Side-chain recognition between a minibinder and an F420-dependent oxidoreductase

A surface that mixes charged side chains and exposed backbone with nonpolar rings poses a chemical problem: a partner must cover the greasy parts while compensating the polar groups for the water they lose. Here that surface belonged to a TIGR03618 family F420-dependent PPOX class oxidoreductase from the Terrabacteria group, and the partner was a helical minibinder.

Target sequence: MAYSAALEAFLAEPRNVMVAGIRKDGRPHLSPNWFFWDGERFYVSTTRKRVKYAIFRRDPRAELVVDDATGYRYVRVPATTEIREDVGANVSLFRAIREKHGRATPPDDQLAADLLADDRVLLVFTPTAPSSSWTSVGLT

Starting binder: VMTIRQQSILSKARYVRLQLAELERQNGGGDPAARREFQDDIDEIAEEMDPEELELFMRLFAELQ

Structure prediction before any mutation:
């Protein structure tokens, strides 16, 4: 339980997740992202014009690392990616990402309109292994 | 003594510095596709920041040379 509680606290703090995807030519693409962890999945907001949208549209395989900026504490999570295009149906998750990272958000109707105007989508990363098997360093 | 949110901004500044250094090592700045990908990643990072965070990012980025 202490291990699980430490991991949950680490993921709940406003840290980046480094998201790795597979480019068309097979080389990895890495980018730092704000995220929300709901105990089951990682959620990242992006727009359709971004490289990572095209990457995950083509190949859902992902690897995630959440670290503490020093690299001495981190968790690495293998995942598969789903893209959710309906921003209205997922407005609460977009809010959760933004508010975790310190952004004020408007009421649901306005937030949904803003997300649509920005051409936003939600990247949903589902771990492909249970949390007990994830690589975890310095989190105890 | 940085907050976790400030550490997140520092990590993004470090990421951008590393990607820029890699591009500069590659044939005087990398091929056009690599440069467009770098610019796309930077644009997305900047979009996430409010004015206060962007100011911190720019200061930390400058200090990391």
């Amino acid at each position: 339980m202490a291990y699980s509680a430490a991991l949950e606290a680490f993921l709940a703090e406003p840290r980046n997740v480094m998201v790795a995807g597979i480019r068309k030519d097979g080389r990895p693409h890495l980018s730092p992202n704000w995220f929300f962890w709901d105990g089951e999945r990682f959620y990242v907001s992006t727009t359709r014009k971004r490289v990572k949208y095209a990457i995950f549209r083509r190949d859902p395989r992902a690897e995630l690392v959440v670290d503490d900026a020093t690299g001495y504490r981190y968790v690495r999570v293998p995942a598969t990616t789903e893209i959710r295009e309906d921003v209205g149906a997922n407005v609460s998750l977009f809010r959760a990402i933004r508010e975790k990272h310190g952004r004020a958000t408007p009421p649901d109707d306005q937030l949904a309109a803003d997300l649509l105007a920005d051409d936003r989508v939600l990247l949903v990363f589902t771990p492909t292994a249970p949390s007990s098997s994830w690589t975890s360093v310095g989190l105890t | 003594v940085m907050t976790i949110r400030q550490q997140s901004i520092l990590s993004k500044a470090r990421y951008v510095r590393l990607q820029l250094a890699e591009l500069e090592r590659q044939n005087g700045g990398g091929d056009p596709a690599a440069r467009r990908e770098f610019q796309d990643d930077i644009d997305e990072i900047a979009e996430e920041m409010d004015p206060e965070e962007l100011e911190l990012f720019m200061r930390l980025f400058a200090e990391l040379q």

All structures and binding outcomes below were computed, with no affinity measurements behind them. Each mutant was made from, and compared with, the working design, meaning the best binder so far.

1. The substitution p.Lys12Trp, in the binder's first helix, was predicted to weaken binding. Lysine had lain against target Asn16 and Pro32, whereas the indole met Pro32 and Trp34. The new aromatic contact apparently did not make up for leaving polar Asn16, and lysine stayed.

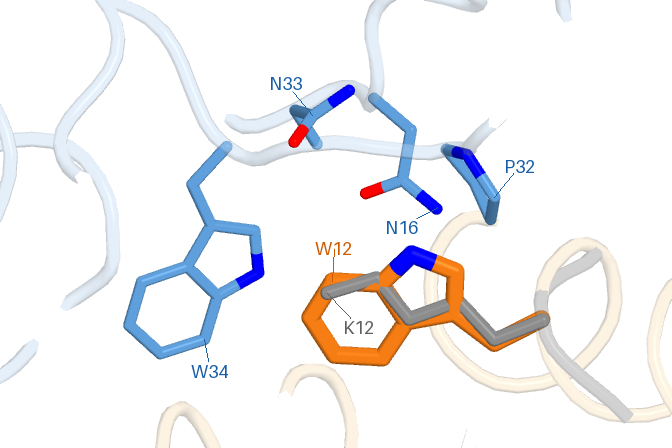
The site of p.Lys12Trp, with the old side chain gray, the new one orange, and target Asn16, Pro32, Asn33 and Trp34 blue. Each close-up shows one of several predicted models, with close polar atoms joined by dashes; only those that persist from model to model count as bonds in the text.

2. In the second helix, p.Glu47Thr was predicted to weaken binding greatly and was discarded. Glutamate had formed salt bridges with target Arg50 and Arg120, which a short, neutral side chain cannot do. The mutant could not be placed reliably on the target, so this explanation rested on the old contacts alone.

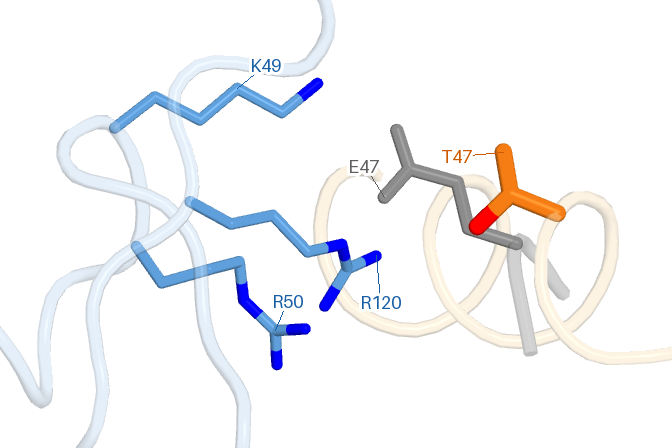
Substitution p.Glu47Thr beside target Lys49, Arg50 and Arg120.

3. The neighbouring p.Glu48Gln was predicted to strengthen binding and entered the working design. The amide still rested on target Trp34, although a backbone hydrogen bond to Arg103 disappeared, and binder Gln7 reached target Ala69. A neutral group may have been easier than a carboxylate to shelter beside the indole.

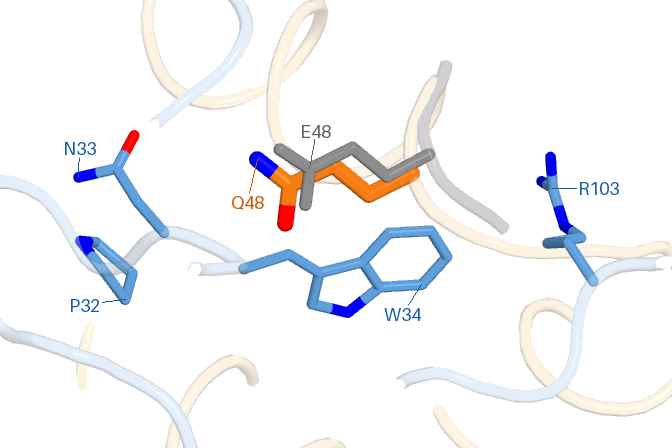
Substitution p.Glu48Gln with target Pro32, Trp34 and Arg103.

4. Removing that side chain with p.Gln48Gly was predicted to weaken binding. The backbone hydrogen bond to target Arg103 returned, but the contact with Trp34 was lost. That loss, perhaps compounded by glycine's poor helix propensity, seemed to matter more, and glutamine remained.

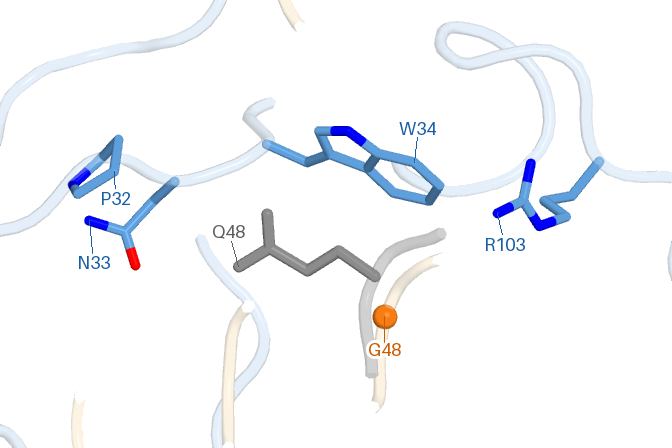
Substitution p.Gln48Gly with target Pro32, Trp34 and Arg103.

5. Weaker binding was predicted for p.Lys12Ser, which was set aside. Serine hydrogen-bonded to target Asn16 but gave up lysine's packing against Asn16 and Pro32. Together with the tryptophan mutant, this suggested that the position benefited from a long, flexible chain with a polar tip.

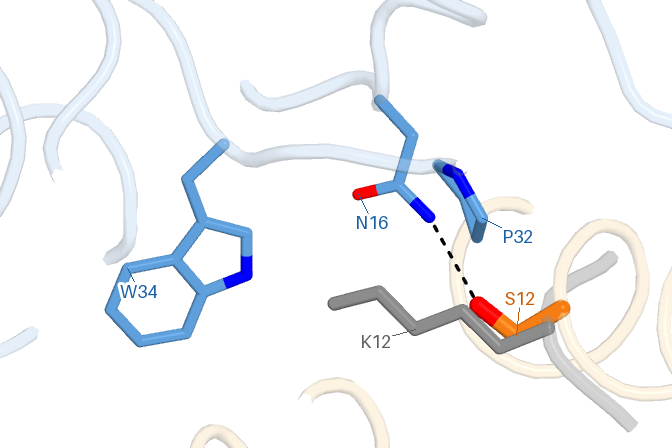
Target Asn16, Pro32 and Trp34 around p.Lys12Ser.

6. The first-helix substitution p.Ser11Gln was predicted to strengthen binding and was kept. Serine had scarcely reached target Asn16 and Ala69. Glutamine lay against Ala69 and hydrogen-bonded to Asp67 and the backbone of Asp68, so its extra length probably brought unused polar partners within range.

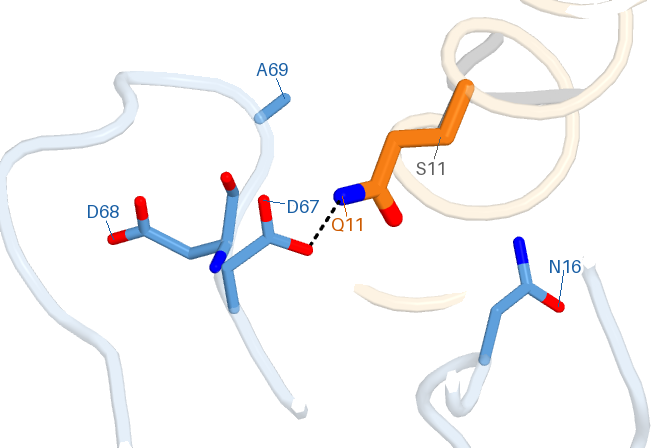
Substitution p.Ser11Gln facing target Asn16, Asp67, Asp68 and Ala69.

7. Together, p.Tyr15Phe and p.Glu47Gly were predicted to weaken binding, and the pair was dropped. Phenylalanine kept contact with target Leu30 and Pro32 but lost Met18, Ser31 and tyrosine's hydrogen bond to the Leu30 backbone. Glycine forfeited the salt bridges to target Arg50 and Arg120. The earlier threonine mutant made the missing charge a plausible cause, but the two effects were not separated.

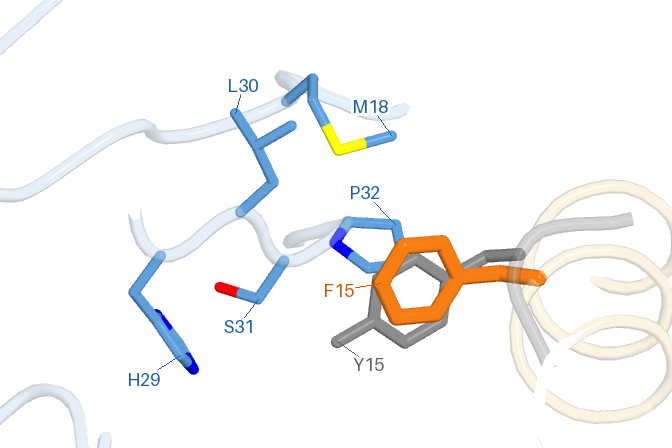
Substitution p.Tyr15Phe among target Met18, Leu30, Ser31 and Pro32.

8. Near the binder's amino terminus, p.Ile4Gln was predicted to weaken binding sharply. Isoleucine had covered the target loop at Glu13, Pro14 and Arg15, while glutamine no longer reached Arg15. A branched hydrocarbon probably suited the proline ring and nearby methylene groups better than an amide did, and isoleucine was retained.

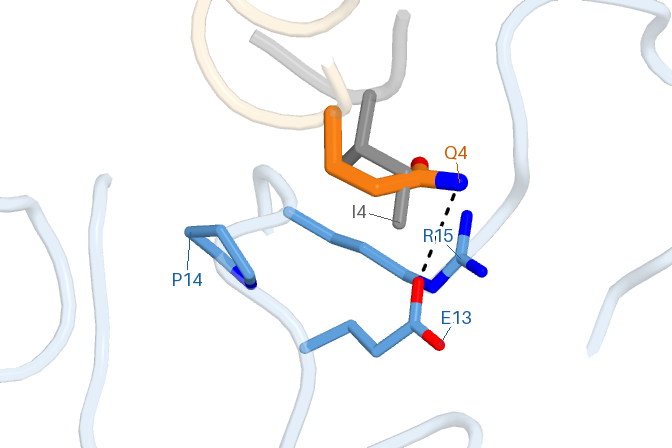
Substitution p.Ile4Gln against target Glu13, Pro14 and Arg15.

9. Shortening a second-helix acid by p.Glu44Asp was predicted to strengthen binding, and this mutant became the working design. Aspartate preserved the salt bridge to target Lys52 and the contact with Arg50, but lost a hydrogen bond to Thr46. Among mixed changes elsewhere, binder Glu47 gained a hydrogen bond to target Thr47, and binder Lys12 met target Trp34. The local contacts did not explain the gain, which may have reflected a resettling of the interface.

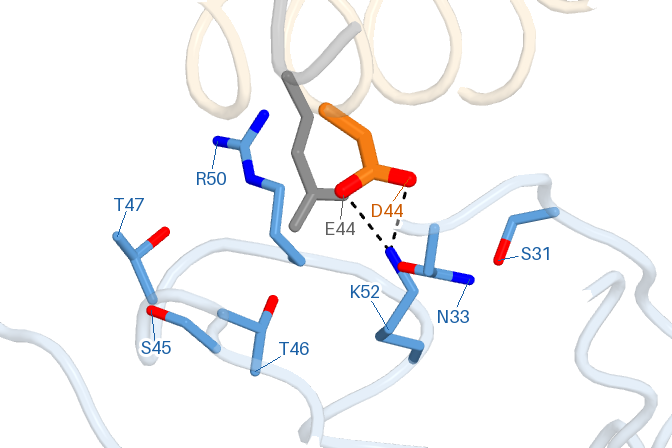
Target Thr46, Thr47, Arg50 and Lys52 around p.Glu44Asp.

10. Together, p.Tyr15Phe and p.Glu53Gln were predicted to strengthen binding, and both were carried forward. Phenylalanine gave up the hydrogen bond to the target's Leu30 backbone and sat among nonpolar Met18, Leu30 and Pro32. In the third helix, where glutamate had only grazed the target, glutamine rested on target Trp34 and hydrogen-bonded to the His101 backbone. Neither substitution could be credited alone.

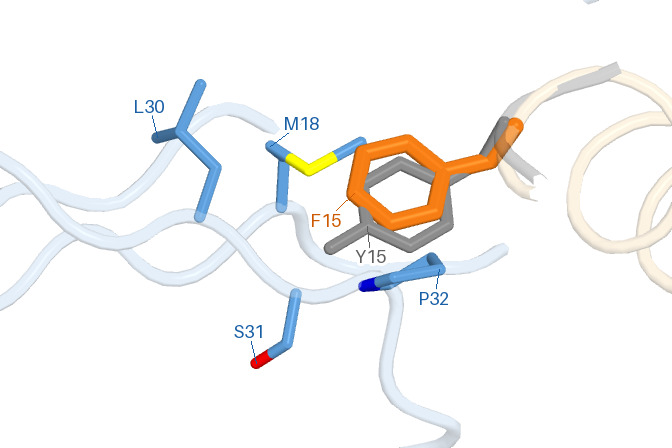
Substitution p.Tyr15Phe beside target Met18, Leu30, Ser31 and Pro32.

11. Stronger binding was predicted for p.Arg5Val, in the first helix, and it was adopted. Arginine had touched target Pro14, His101 and Gly102 and hydrogen-bonded to the Lys100 backbone. Valine nestled among Pro14, Trp34 and His101, a cluster of rings that apparently preferred a compact nonpolar group to a long cation.

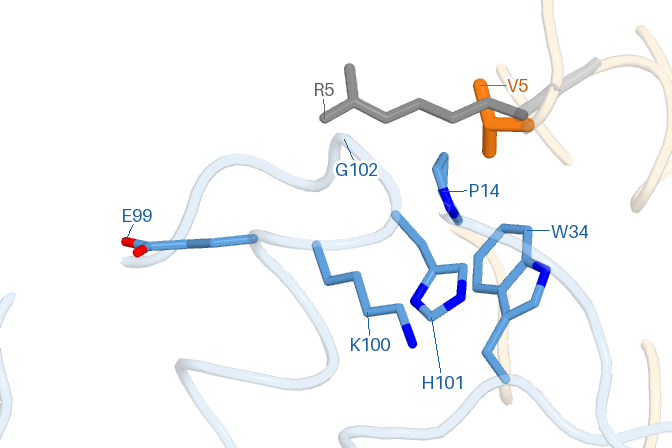
Substitution p.Arg5Val with target Pro14, Trp34, Lys100 and His101.

12. In the loop after the second helix, p.Met49Trp was predicted to weaken binding greatly, so methionine stayed. Both side chains touched target Trp34, but in the mutant, binder Val5 and Ser8 lost their contacts with that residue. The rigid indole may have disturbed the fit of the first helix, a cost that new salt bridges elsewhere did not offset.

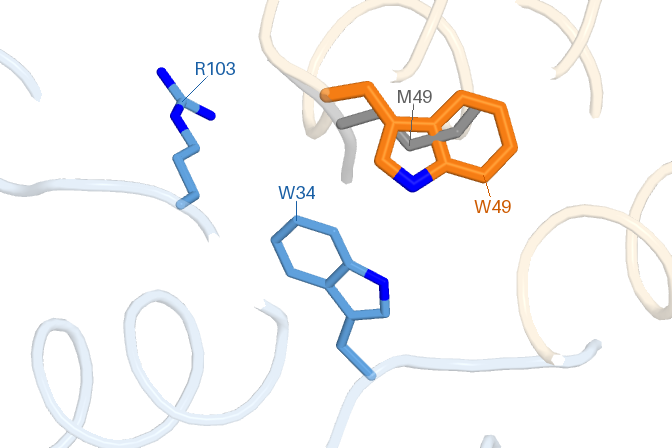
Substitution p.Met49Trp near target Trp34 and Arg103.

13. The second-helix substitution p.Glu37Trp was predicted to weaken binding and was not kept. Tryptophan spread over target Arg23, His29 and Val51 at the expense of the salt bridge to Arg23. The charge pair seemed worth more than the broader contact.

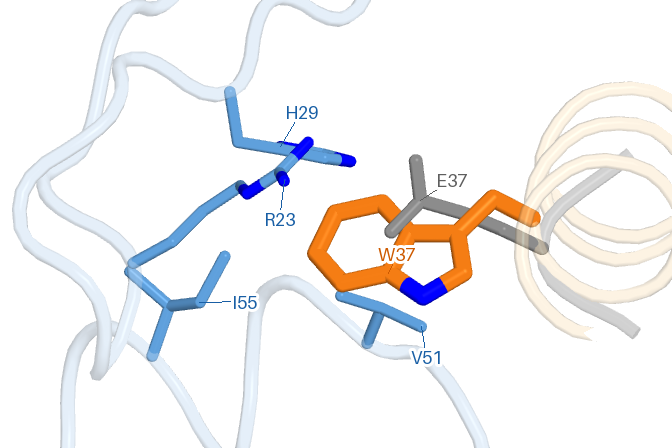
Target Arg23, His29, Val51 and Ile55 around p.Glu37Trp.

14. For p.Met49Glu, much weaker binding was predicted, and the working design stood. Glutamate still touched target Trp34, but binder Val5 lost hold of target Trp34 and His101. With both a bulky ring and an acid disfavored, methionine's combination of flexibility and hydrophobicity appeared important.

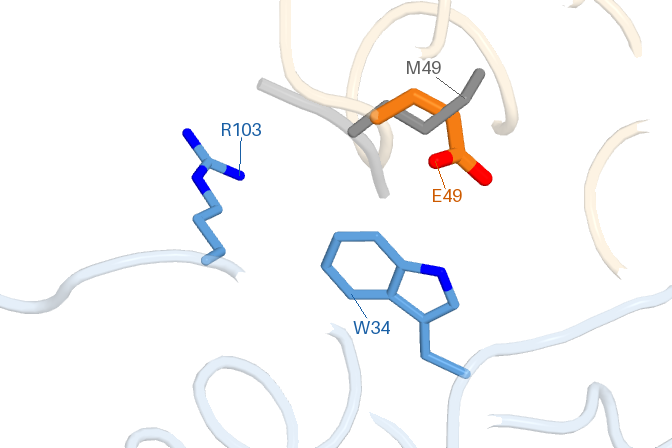
Substitution p.Met49Glu near target Trp34 and Arg103.

15. Combining p.Lys12Ile with p.Glu47Ser was predicted to weaken binding severely, and neither was retained. Isoleucine touched target Asn16 but lost lysine's hydrogen bond to it and its reach to Pro32 and Trp34. Serine hydrogen-bonded to target Arg120 but surrendered the Arg50 salt bridge and the hydrogen bonds to Thr47. Either set of losses could have contributed.

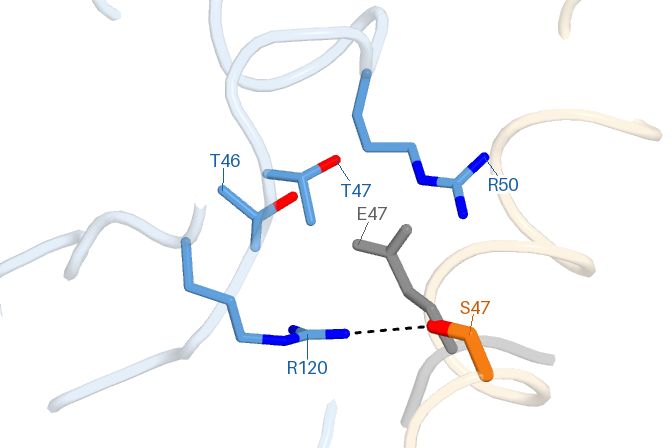
Substitution p.Glu47Ser with target Thr47, Arg50 and Arg120.

16. Introducing a cation by p.Gln48Lys was predicted to weaken binding. Glutamine by then hydrogen-bonded to the target backbone at Pro32 and Trp34. Lysine bonded instead to Asn33 and the Ser45 backbone, bringing its charge close to target Lys52. Repulsion probably contributed, and the neutral amide remained.

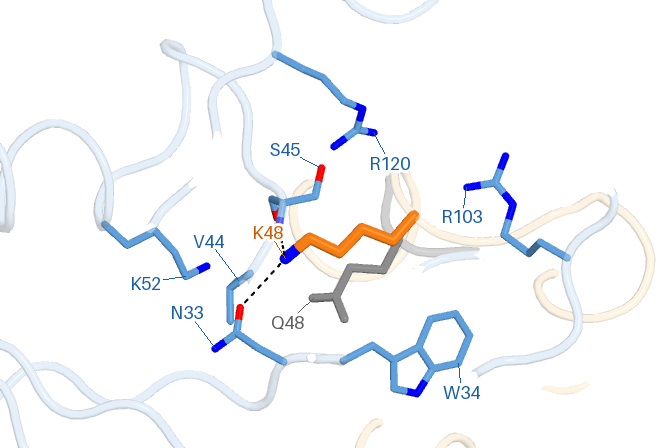
Target Asn33, Trp34, Ser45 and Lys52 around p.Gln48Lys.

17. The substitution p.Glu47Asp was predicted to leave binding essentially unchanged, so glutamate stayed. Aspartate lost the hydrogen bonds to target Thr47 but kept the Arg50 salt bridge and the backbone hydrogen bond to Arg120. Charge thus seemed to count for more than length here.

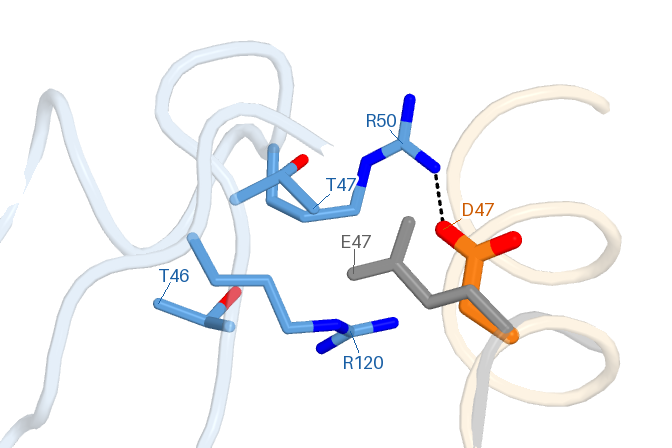
Substitution p.Glu47Asp with target Thr47, Arg50 and Arg120.

18. Within the first helix, p.Ile9Pro was predicted to weaken binding greatly and was rejected. Isoleucine had leaned on target Trp34, and no dependable bound arrangement emerged for the mutant. Proline lacks a backbone amide hydrogen and probably disrupted the helix.

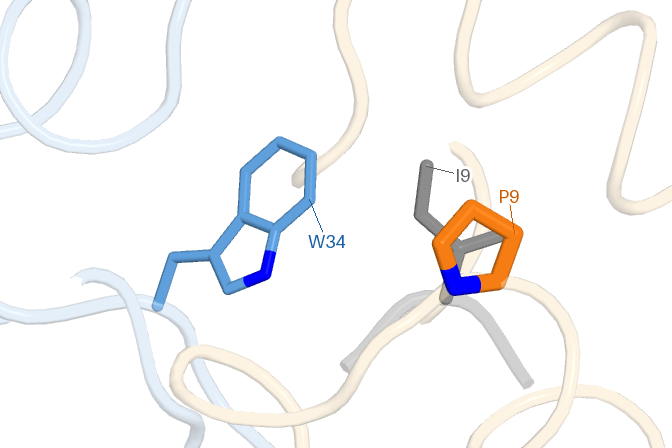
Substitution p.Ile9Pro, overlaid on the earlier design's pose, beside target Trp34.

The best design overall was mutant 11, which carried p.Arg5Val, p.Ser11Gln, p.Tyr15Phe, p.Glu44Asp, p.Glu48Gln and p.Glu53Gln. It was predicted to bind far more strongly than the starting binder, through a confidently modelled interface.

Final binder: VMTIVQQSILQKARFVRLQLAELERQNGGGDPAARREFQDDIDDIAEQMDPEQLELFMRLFAELQ

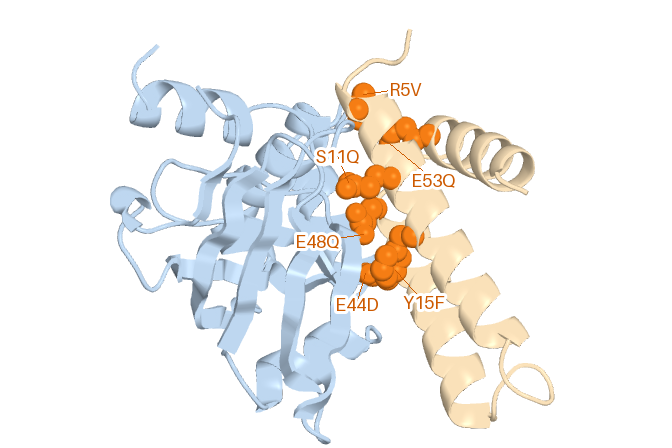
The final complex, with the target pale blue, the binder pale orange and side chains that differ from the start as orange spheres.

Against this target, the predictions favored nonpolar binder side chains around target Pro14 and Trp34, supplied by Ile4, Val5, Ile9 and Met49. Long polar side chains suited binder positions 11 and 12, with glutamine reaching target Asp67 and lysine spanning Asn16, Pro32 and Trp34, while a neutral amide did best at position 48. Binder Phe15 and Gln53 were supported only as a pair.

Along the target's basic patch, the predictions favored acids: binder Glu37 opposite Arg23, binder Asp44 opposite Lys52, and either acid at position 47 opposite Arg50. They disfavored removing the charge at binder position 37 or 47, adding one at 48 or 49, placing an amide at 4 or serine at 12, putting tryptophan at 12, 37 or 49, and introducing glycine or proline into the contacting helices.